User: I have a 70-residue minibinder and its target, a TIR domain-containing protein from Pentapetalae.

Target: MVRFDSETSSSSSSSPSLFSPSSTSRGKYDVFLSFRGEDTRQNFTDHLYAAFKRRGIITFRDDEKLETGEAIAPELFKAIHESWCSVIVLSDGYCFSSWCLEELSEIIQQKNAKGHNVFPIFYYVDPSDLRKQTGKVQEAFLKHEKNFEDNKEKTQRWRSALTQVANIKGWHLSNR

Starting design: EESEEEYEELQELLEELEESSDASPEHLSYVFHLIVELIEKGVSDEEIDELLDKYVDLFIEFMRKAREER

Computed backbone of the complex, before any changes:
Amino acid sequence: MVRFDSETSSSSSSSPSLFSPSSTSRGKYDVFLSFRGEDTRQNFTDHLYAAFKRRGIITFRDDEKLETGEAIAPELFKAIHESWCSVIVLSDGYCFSSWCLEELSEIIQQKNAKGHNVFPIFYYVDPSDLRKQTGKVQEAFLKHEKNFEDNKEKTQRWRSALTQVANIKGWHLSNR
Amino acid sequence: EESEEEYEELQELLEELEESSDASPEHLSYVFHLIVELIEKGVSDEEIDELLDKYVDLFIEFMRKAREER
Repeated sequence: MVRFDSETSSSSSSSPSLFSPSSTSRGKYDVFLSFRGEDTRQNFTDHLYAAFKRRGIITFRDDEKLETGEAIAPELFKAIHESWCSVIVLSDGYCFSSWCLEELSEIIQQKNAKGHNVFPIFYYVDPSDLRKQTGKVQEAFLKHEKNFEDNKEKTQRWRSALTQVANIKGWHLSNR
Repeated sequence: EESEEEYEELQELLEELEESSDASPEHLSYVFHLIVELIEKGVSDEEIDELLDKYVDLFIEFMRKAREER
């Protein structure tokens, strides 16, 4: 499973952990791929996922779990934790999915807590709209804040995660 | 001028970035945007796979360097 076990960690699949009781056997991922399946999955994310696989990058893609209607499971949070980085495809519809926003919030929490690497891909969205929650992002949040009016802390956490991901350098469009 | 010209230009950019081994996050973001534009213009699946293979190679090198700095 893991091809890059040059680290001193005992989490490699064939080496026993000296101390860790959390040998969960989930394996380690190089990339956690976060995206909204309805927006991009058909061609783009399939091609991107296949390219990672062709190059030996162990990639978690949660599109099938989402399509089966499963709730965000502890396995999802573990997959993020056990991934070296997250690649996040931020599309127009991403912010309309409470599932995606919970996923984003966990990714950002792990970035802040332990330096989890985050690579946002701004898929035809303006990072300033994500940062300020304006435009279509504001539409999404008006809907979320109505739907979750009894849990304002949740929607505030989602807004904070979006602002933070939009401030990460590097993976944004030059002509938008 | 169409998508074929854009495809060839992007191939050249990817090759230049690979040779320099100096791709930045801004380069990766720009190249990725160009690939997405080509996909939406309907280039072939084979062309998409070729572009993404080169892109992922750049991404892997960026990851490797970042891991060494941790």

How does the binder sit?

Reply: All structures and outcomes here are computed, and none has been checked by experiment. The binder leans on the target with its second and third helices. On the second, Phe32, Val36 and Ile39 meet target Phe44, while Ser29 lies against target Trp171. On the third, Leu52 touches target His47, Phe59 fills a hydrophobic patch around target Phe52 and Phe119, and Asp53 and Asp57 form salt bridges with target Arg54 and Arg55. Each trial edits the best design so far, the parent sequence.

User: The first trial changes binder isoleucine 39 to tyrosine. Ile39 rests against target Phe44. What happens?

Reply: The edit is expected to enhance affinity and is kept. Tyr39 still meets Phe44 and also reaches target Asn43 and His47, so the larger ring probably covers surface that isoleucine leaves open.

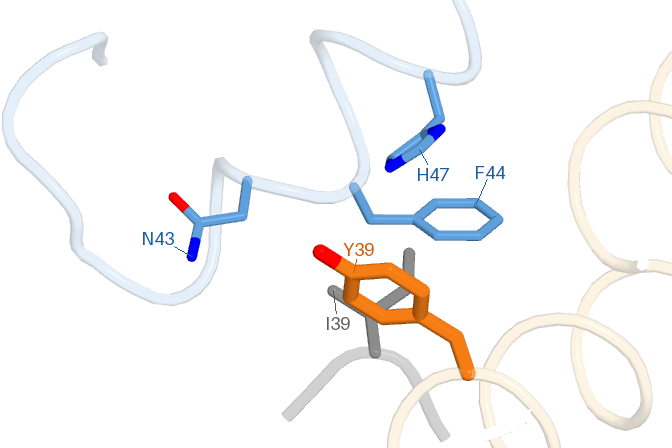
Isoleucine 39 to tyrosine beside target Asn43, Phe44 and His47, with the old side chain gray, the new one orange and target residues blue. In every panel, a dashed line is a polar contact in that particular model; only those that persist from model to model count as bonds in the text.

User: What about leucine 52 to tyrosine with phenylalanine 59 to asparagine? Leu52 touches target Phe44, His47 and Leu48, and Phe59 touches target Phe52, Cys85 and Phe119.

Reply: Together they are predicted to destabilize the complex severely, so the parent sequence stays. The binder can no longer be placed reliably, leaving no new contacts to read. Tyrosine may crowd its site, or asparagine may be too small and polar for the hydrophobic patch.

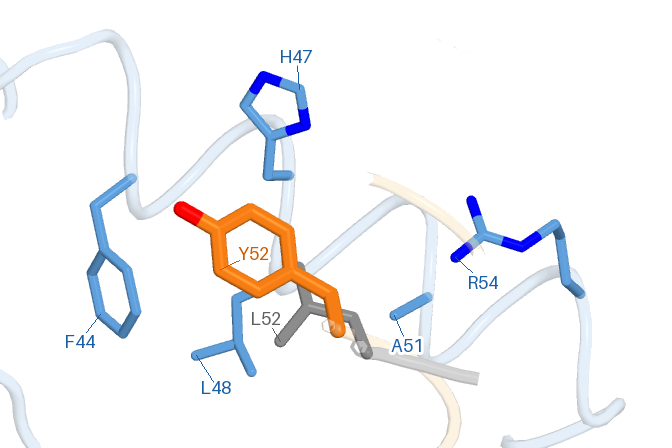
Leucine 52 to tyrosine, with target Phe44, His47 and Leu48.

User: Next come aspartate 53 to tryptophan and arginine 67 to glutamate. Asp53 pairs with target Arg54 and touches Arg55. Arg67 lies on target Trp84, near the like charge of target Arg26.

Reply: This pair is expected to reduce affinity greatly, and both edits are dropped. Trp53 lies along both arginines and hydrogen-bonds to Arg55 through backbone, while Glu67 stays on Trp84. However, Arg54 loses its salt bridges to binder positions 53 and 49. That may be the cost, though neither edit is tried alone.

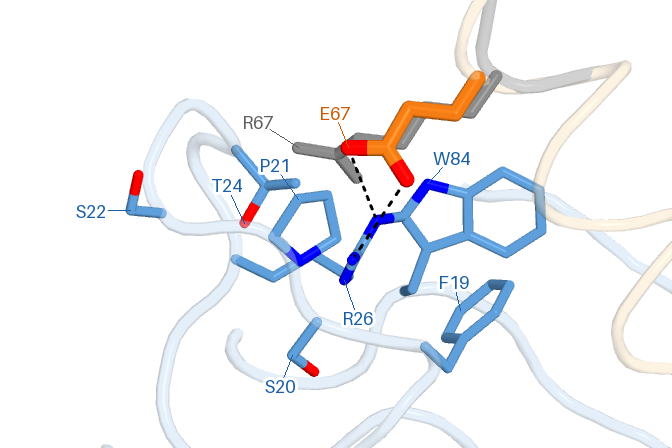
Arginine 67 to glutamate, with target Phe19, Arg26 and Trp84.

User: And serine 29 to isoleucine? Ser29 sits against target Trp171.

Reply: Isoleucine here is predicted to stabilize the complex and joins the parent sequence. It contacts target Phe119, Pro120 and Gly170, a largely nonpolar surface that probably suits a branched hydrocarbon better than a small hydroxyl.

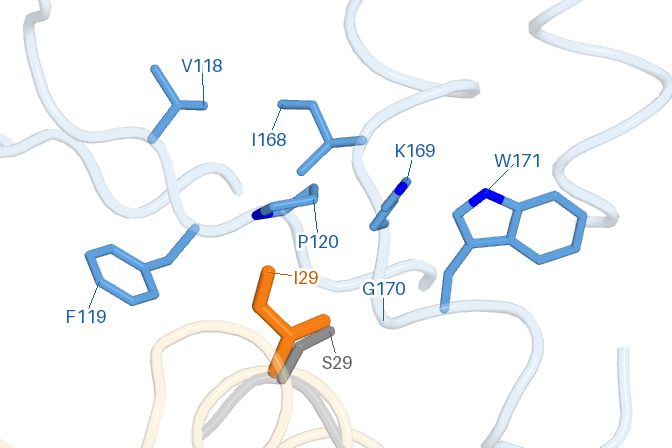
Serine 29 to isoleucine near target Phe119, Pro120, Gly170 and Trp171, with the old binder laid onto the new pose.

User: Suppose we change tyrosine 30 to valine and arginine 67 to asparagine. Tyr30 has no lasting hold on the target, and Arg67 now touches target Phe19.

Reply: The combination is expected to reduce affinity and is set aside. Val30 grazes target His172, and Asn67 hydrogen-bonds to target Trp84. Elsewhere, binder Ile29 leaves target Phe119, and binder Asp45 and Ile48 lose interactions with target His47. Those losses may outweigh the gains, but which edit causes them is unclear.

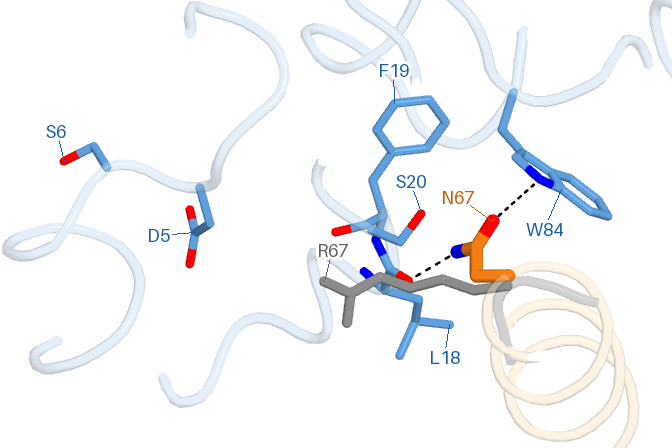
Arginine 67 to asparagine, with target Leu18, Phe19 and Trp84.

User: How about histidine 33 to valine with valine 56 to tryptophan? His33 touches target Ile121 and Phe122 and hydrogen-bonds to the Phe122 backbone. Val56 nestles among target Ala51, Phe52 and Arg55.

Reply: A large reduction in affinity is expected, so neither is kept. The binder adopts a different pose, with Val33 on target Ile121 and Trp171, and Trp56 touching only Arg55. Valine's side chain cannot make the hydrogen bond, and tryptophan may be too bulky for its niche. Either could explain the shift.

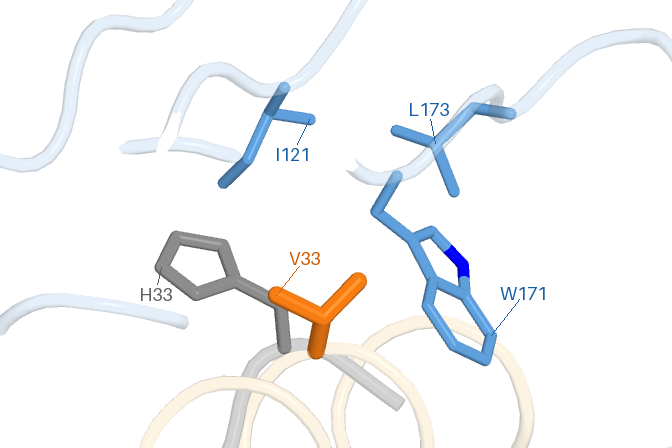
Histidine 33 to valine near target Ile121, Trp171 and Leu173, with the old binder laid onto the new pose.

User: What does isoleucine 60 to lysine do? Ile60 lies against target Arg55 and Ile57.

Reply: Predicted affinity is essentially unchanged, and the parent sequence stands. Lys60 keeps the Ile57 contact and hydrogen-bonds to the Arg55 backbone, while binder Leu28 and His33 lose some contacts. Lysine's long carbon chain may stand in for isoleucine here.

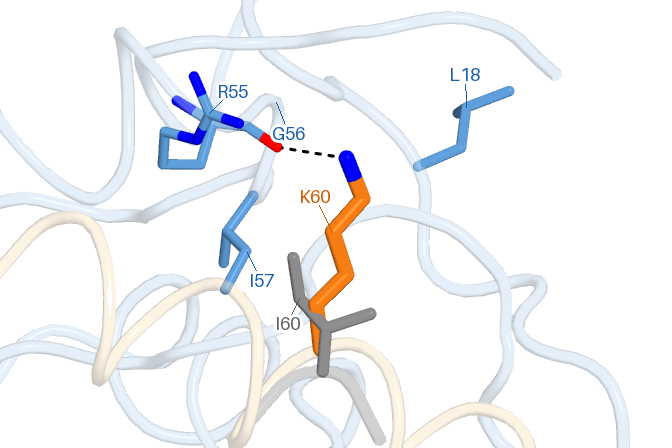
Isoleucine 60 to lysine, with target Arg55, Gly56 and Ile57.

User: Now isoleucine 48 to lysine and methionine 63 to isoleucine. Ile48 touches target His47, and Met63 reaches target Phe19, Asp30, Ile57 and Trp84.

Reply: These edits are predicted to destabilize the complex sharply and are discarded. Lys48 finds no steady partner, Ile63 retains only Trp84, and binder His33 and Asp45 lose their hydrogen bonds. A shorter, branched residue probably cannot match methionine's reach, though the lysine may contribute too.

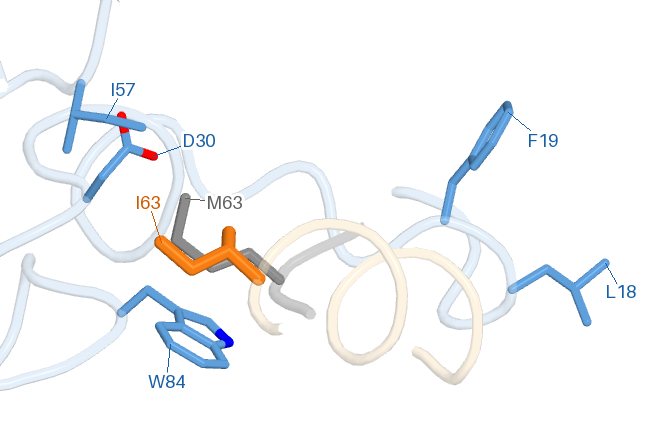
Methionine 63 to isoleucine, with target Phe19, Asp30, Ile57 and Trp84.

User: What if we change leucine 28 to alanine? Leu28 rests on target Phe119.

Reply: That is expected to reduce affinity, so leucine stays. Ala28 falls short of the target, binder Ile29 also leaves Phe119, and binder His33 leaves target Ile121. Leucine seems to support its neighbors' contacts as well as making its own.

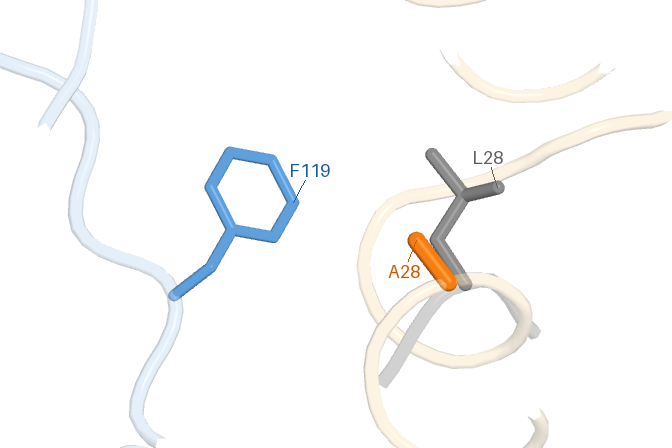
Leucine 28 to alanine, with target Phe119.

User: And leucine 52 to glutamine? Leu52 currently contacts target His47 and Leu48.

Reply: Marked destabilization of the complex is predicted, and the edit is not kept. Gln52 touches His47 but loses Leu48, and binder Asp45 no longer hydrogen-bonds to His47. Glutamine is close to leucine in size, so its polarity is the likely problem. The earlier tyrosine also carries a polar group, although that trial includes another edit.

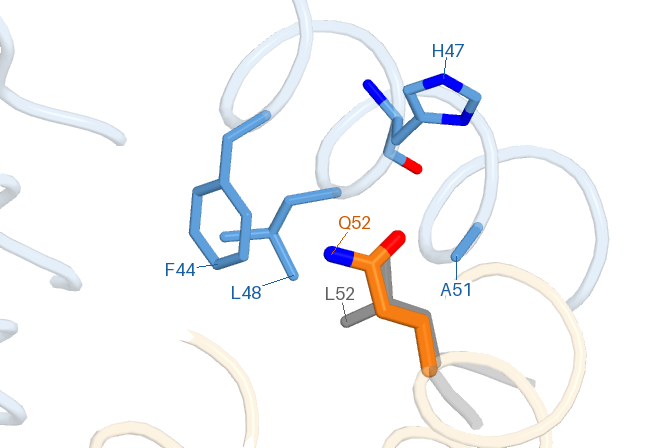
Leucine 52 to glutamine, with target Phe44, His47, Leu48 and Ala51.

User: Consider aspartate 45 to tyrosine with methionine 63 to tryptophan. Asp45 hydrogen-bonds to target His47, and Met63 still spans target Phe19, Asp30, Ile57 and Trp84.

Reply: The pair is expected to reduce affinity, leaving the parent sequence as it is. Tyr45 touches His47 without the hydrogen bond, and binder Ile48 loses that histidine. Trp63 keeps Trp84 but trades its other partners for target Cys85 and Phe119. Methionine's flexibility may suit this site, but both of its replacements come with a second edit.

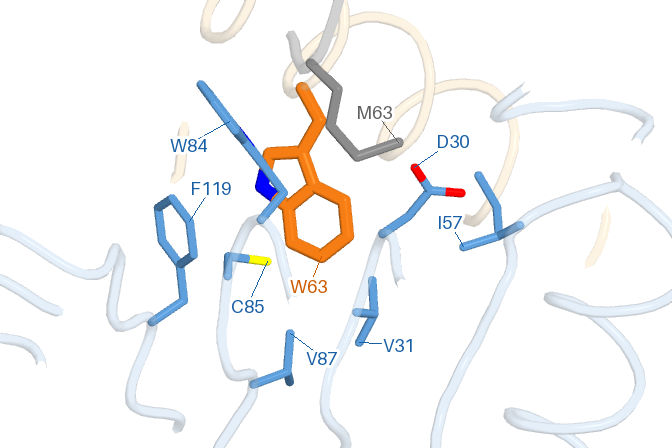
Methionine 63 to tryptophan, with target Asp30, Ile57, Trp84, Cys85 and Phe119.

User: What about proline 25 to alanine and histidine 33 to asparagine? Pro25 only brushes target Phe119. His33 touches target Ile121 and Phe122 and bonds to the Phe122 backbone.

Reply: They are predicted to stabilize the complex, and both are carried forward. Ala25 still just brushes Phe119, while Asn33 hydrogen-bonds to the backbone of both target Pro120 and Phe122. Binder Glu16 gains a salt bridge to target Arg176, as binder Asp49 loses its bridge to target Arg54. An amide can donate and accept hydrogen bonds, which plausibly suits this exposed strand, but removing proline could also help.

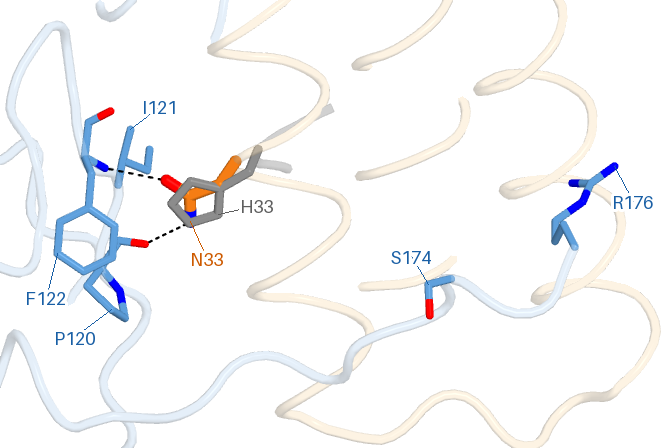
Histidine 33 to asparagine, with target Pro120, Ile121 and Phe122.

User: Then take asparagine 33 to aspartate, starting from those bonds to target Pro120 and Phe122.

Reply: This edit is expected to reduce affinity steeply, so asparagine remains. Asp33 loses the backbone bonds and sits against target Trp171 and Leu173. Aspartate has nearly the same shape but is charged and cannot donate a side-chain hydrogen bond. Histidine and asparagine both can, whereas valine cannot, which suggests that this position needs a donor.

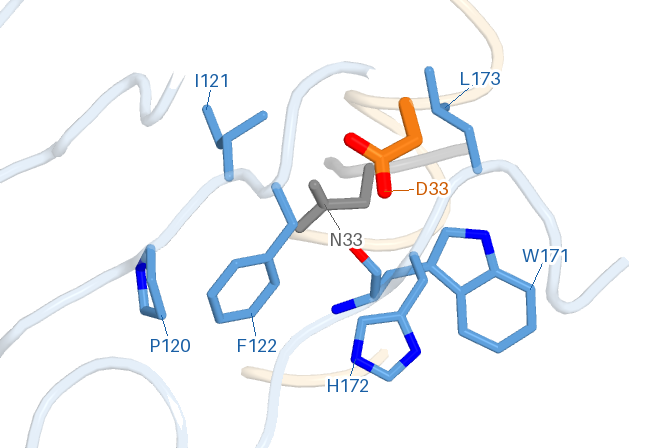
Asparagine 33 to aspartate, with target Pro120, Phe122, Trp171 and Leu173.

User: How does arginine 64 to lysine fare? Arg64 skims target Phe19.

Reply: It is predicted to leave the complex about as stable as before and is not adopted. Lys64 makes no lasting contact. The charge is preserved and the position is peripheral, so there is probably little at stake.

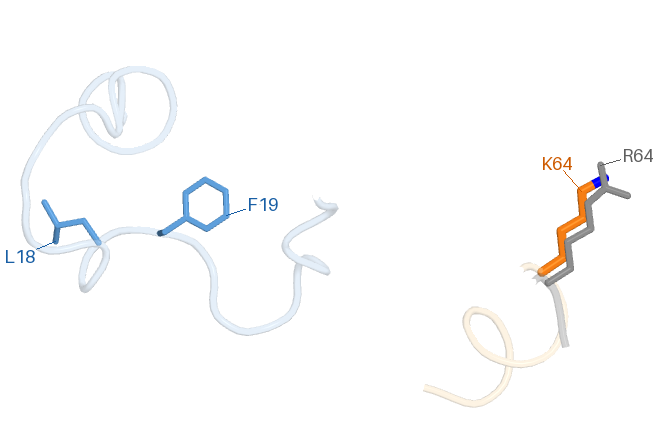
Arginine 64 to lysine, with target Leu18 and Phe19.

User: And glutamate 40 to methionine with alanine 66 to aspartate? Glu40 touches target Tyr124 and hydrogen-bonds to its backbone. Ala66 has only a glancing contact with target Trp84.

Reply: The two are expected to enhance affinity and enter the parent sequence. Met40 gives up the hydrogen bond but lies against both target Tyr123 and Tyr124. Asp66 hydrogen-bonds to target Trp84 and Asn117, and binder Arg70 gains a bond to the backbone of target Gly115. Methionine suits aromatic rings and aspartate suits hydrogen-bond donors, so either or both may help.

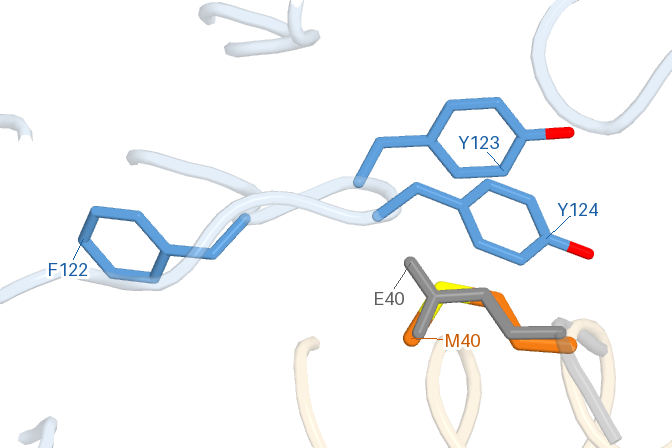
Glutamate 40 to methionine, with target Phe122, Tyr123 and Tyr124.

User: Which design comes out best overall?

Reply: The one just reached, carrying Ala25, Ile29, Asn33, Tyr39, Met40 and Asp66. Its interface is modelled with confidence, and it is expected to enhance affinity greatly over the starting design.

Final design: EESEEEYEELQELLEELEESSDASAEHLIYVFNLIVELYMKGVSDEEIDELLDKYVDLFIEFMRKDREER

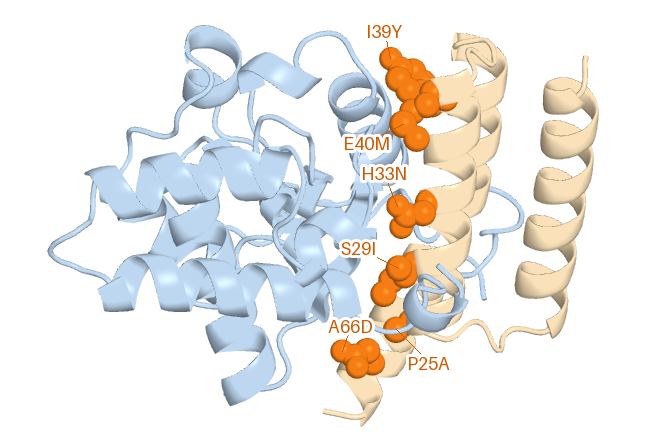
The whole final complex, with the target pale blue, the binder pale orange and the side chains that differ from the start as orange spheres.

User: So what does this target want from a binder?

Reply: The predictions favor broad hydrophobic coverage. That means binder Leu28 and Ile29 at target Phe119, Phe32 and the ring of Tyr39 at target Phe44, and Leu52 beside target Leu48. Compact Val56, aromatic Phe59 and flexible Met63 continue this surface, and Met40 covers the target's Tyr123 and Tyr124, though these are only varied in paired edits.

They also favor well-placed polar groups, especially a neutral hydrogen-bond donor such as asparagine at binder position 33, facing the backbone of target Pro120 and Phe122. In the best model, binder Asp45 bonds to target His47, Asp53 and Asp57 pair with target Arg54 and Arg55, and Asp66 bonds to target Trp84 and Asn117. Binder positions 60 and 64 tolerate lysine.

The clearest things to avoid are a polar residue at binder position 52, a negative charge at 33 and a shortened side chain at 28. With less certainty, the predictions also disfavor bulk at 56, a small polar residue at 59, replacing Met63 and giving up the salt bridge at 53.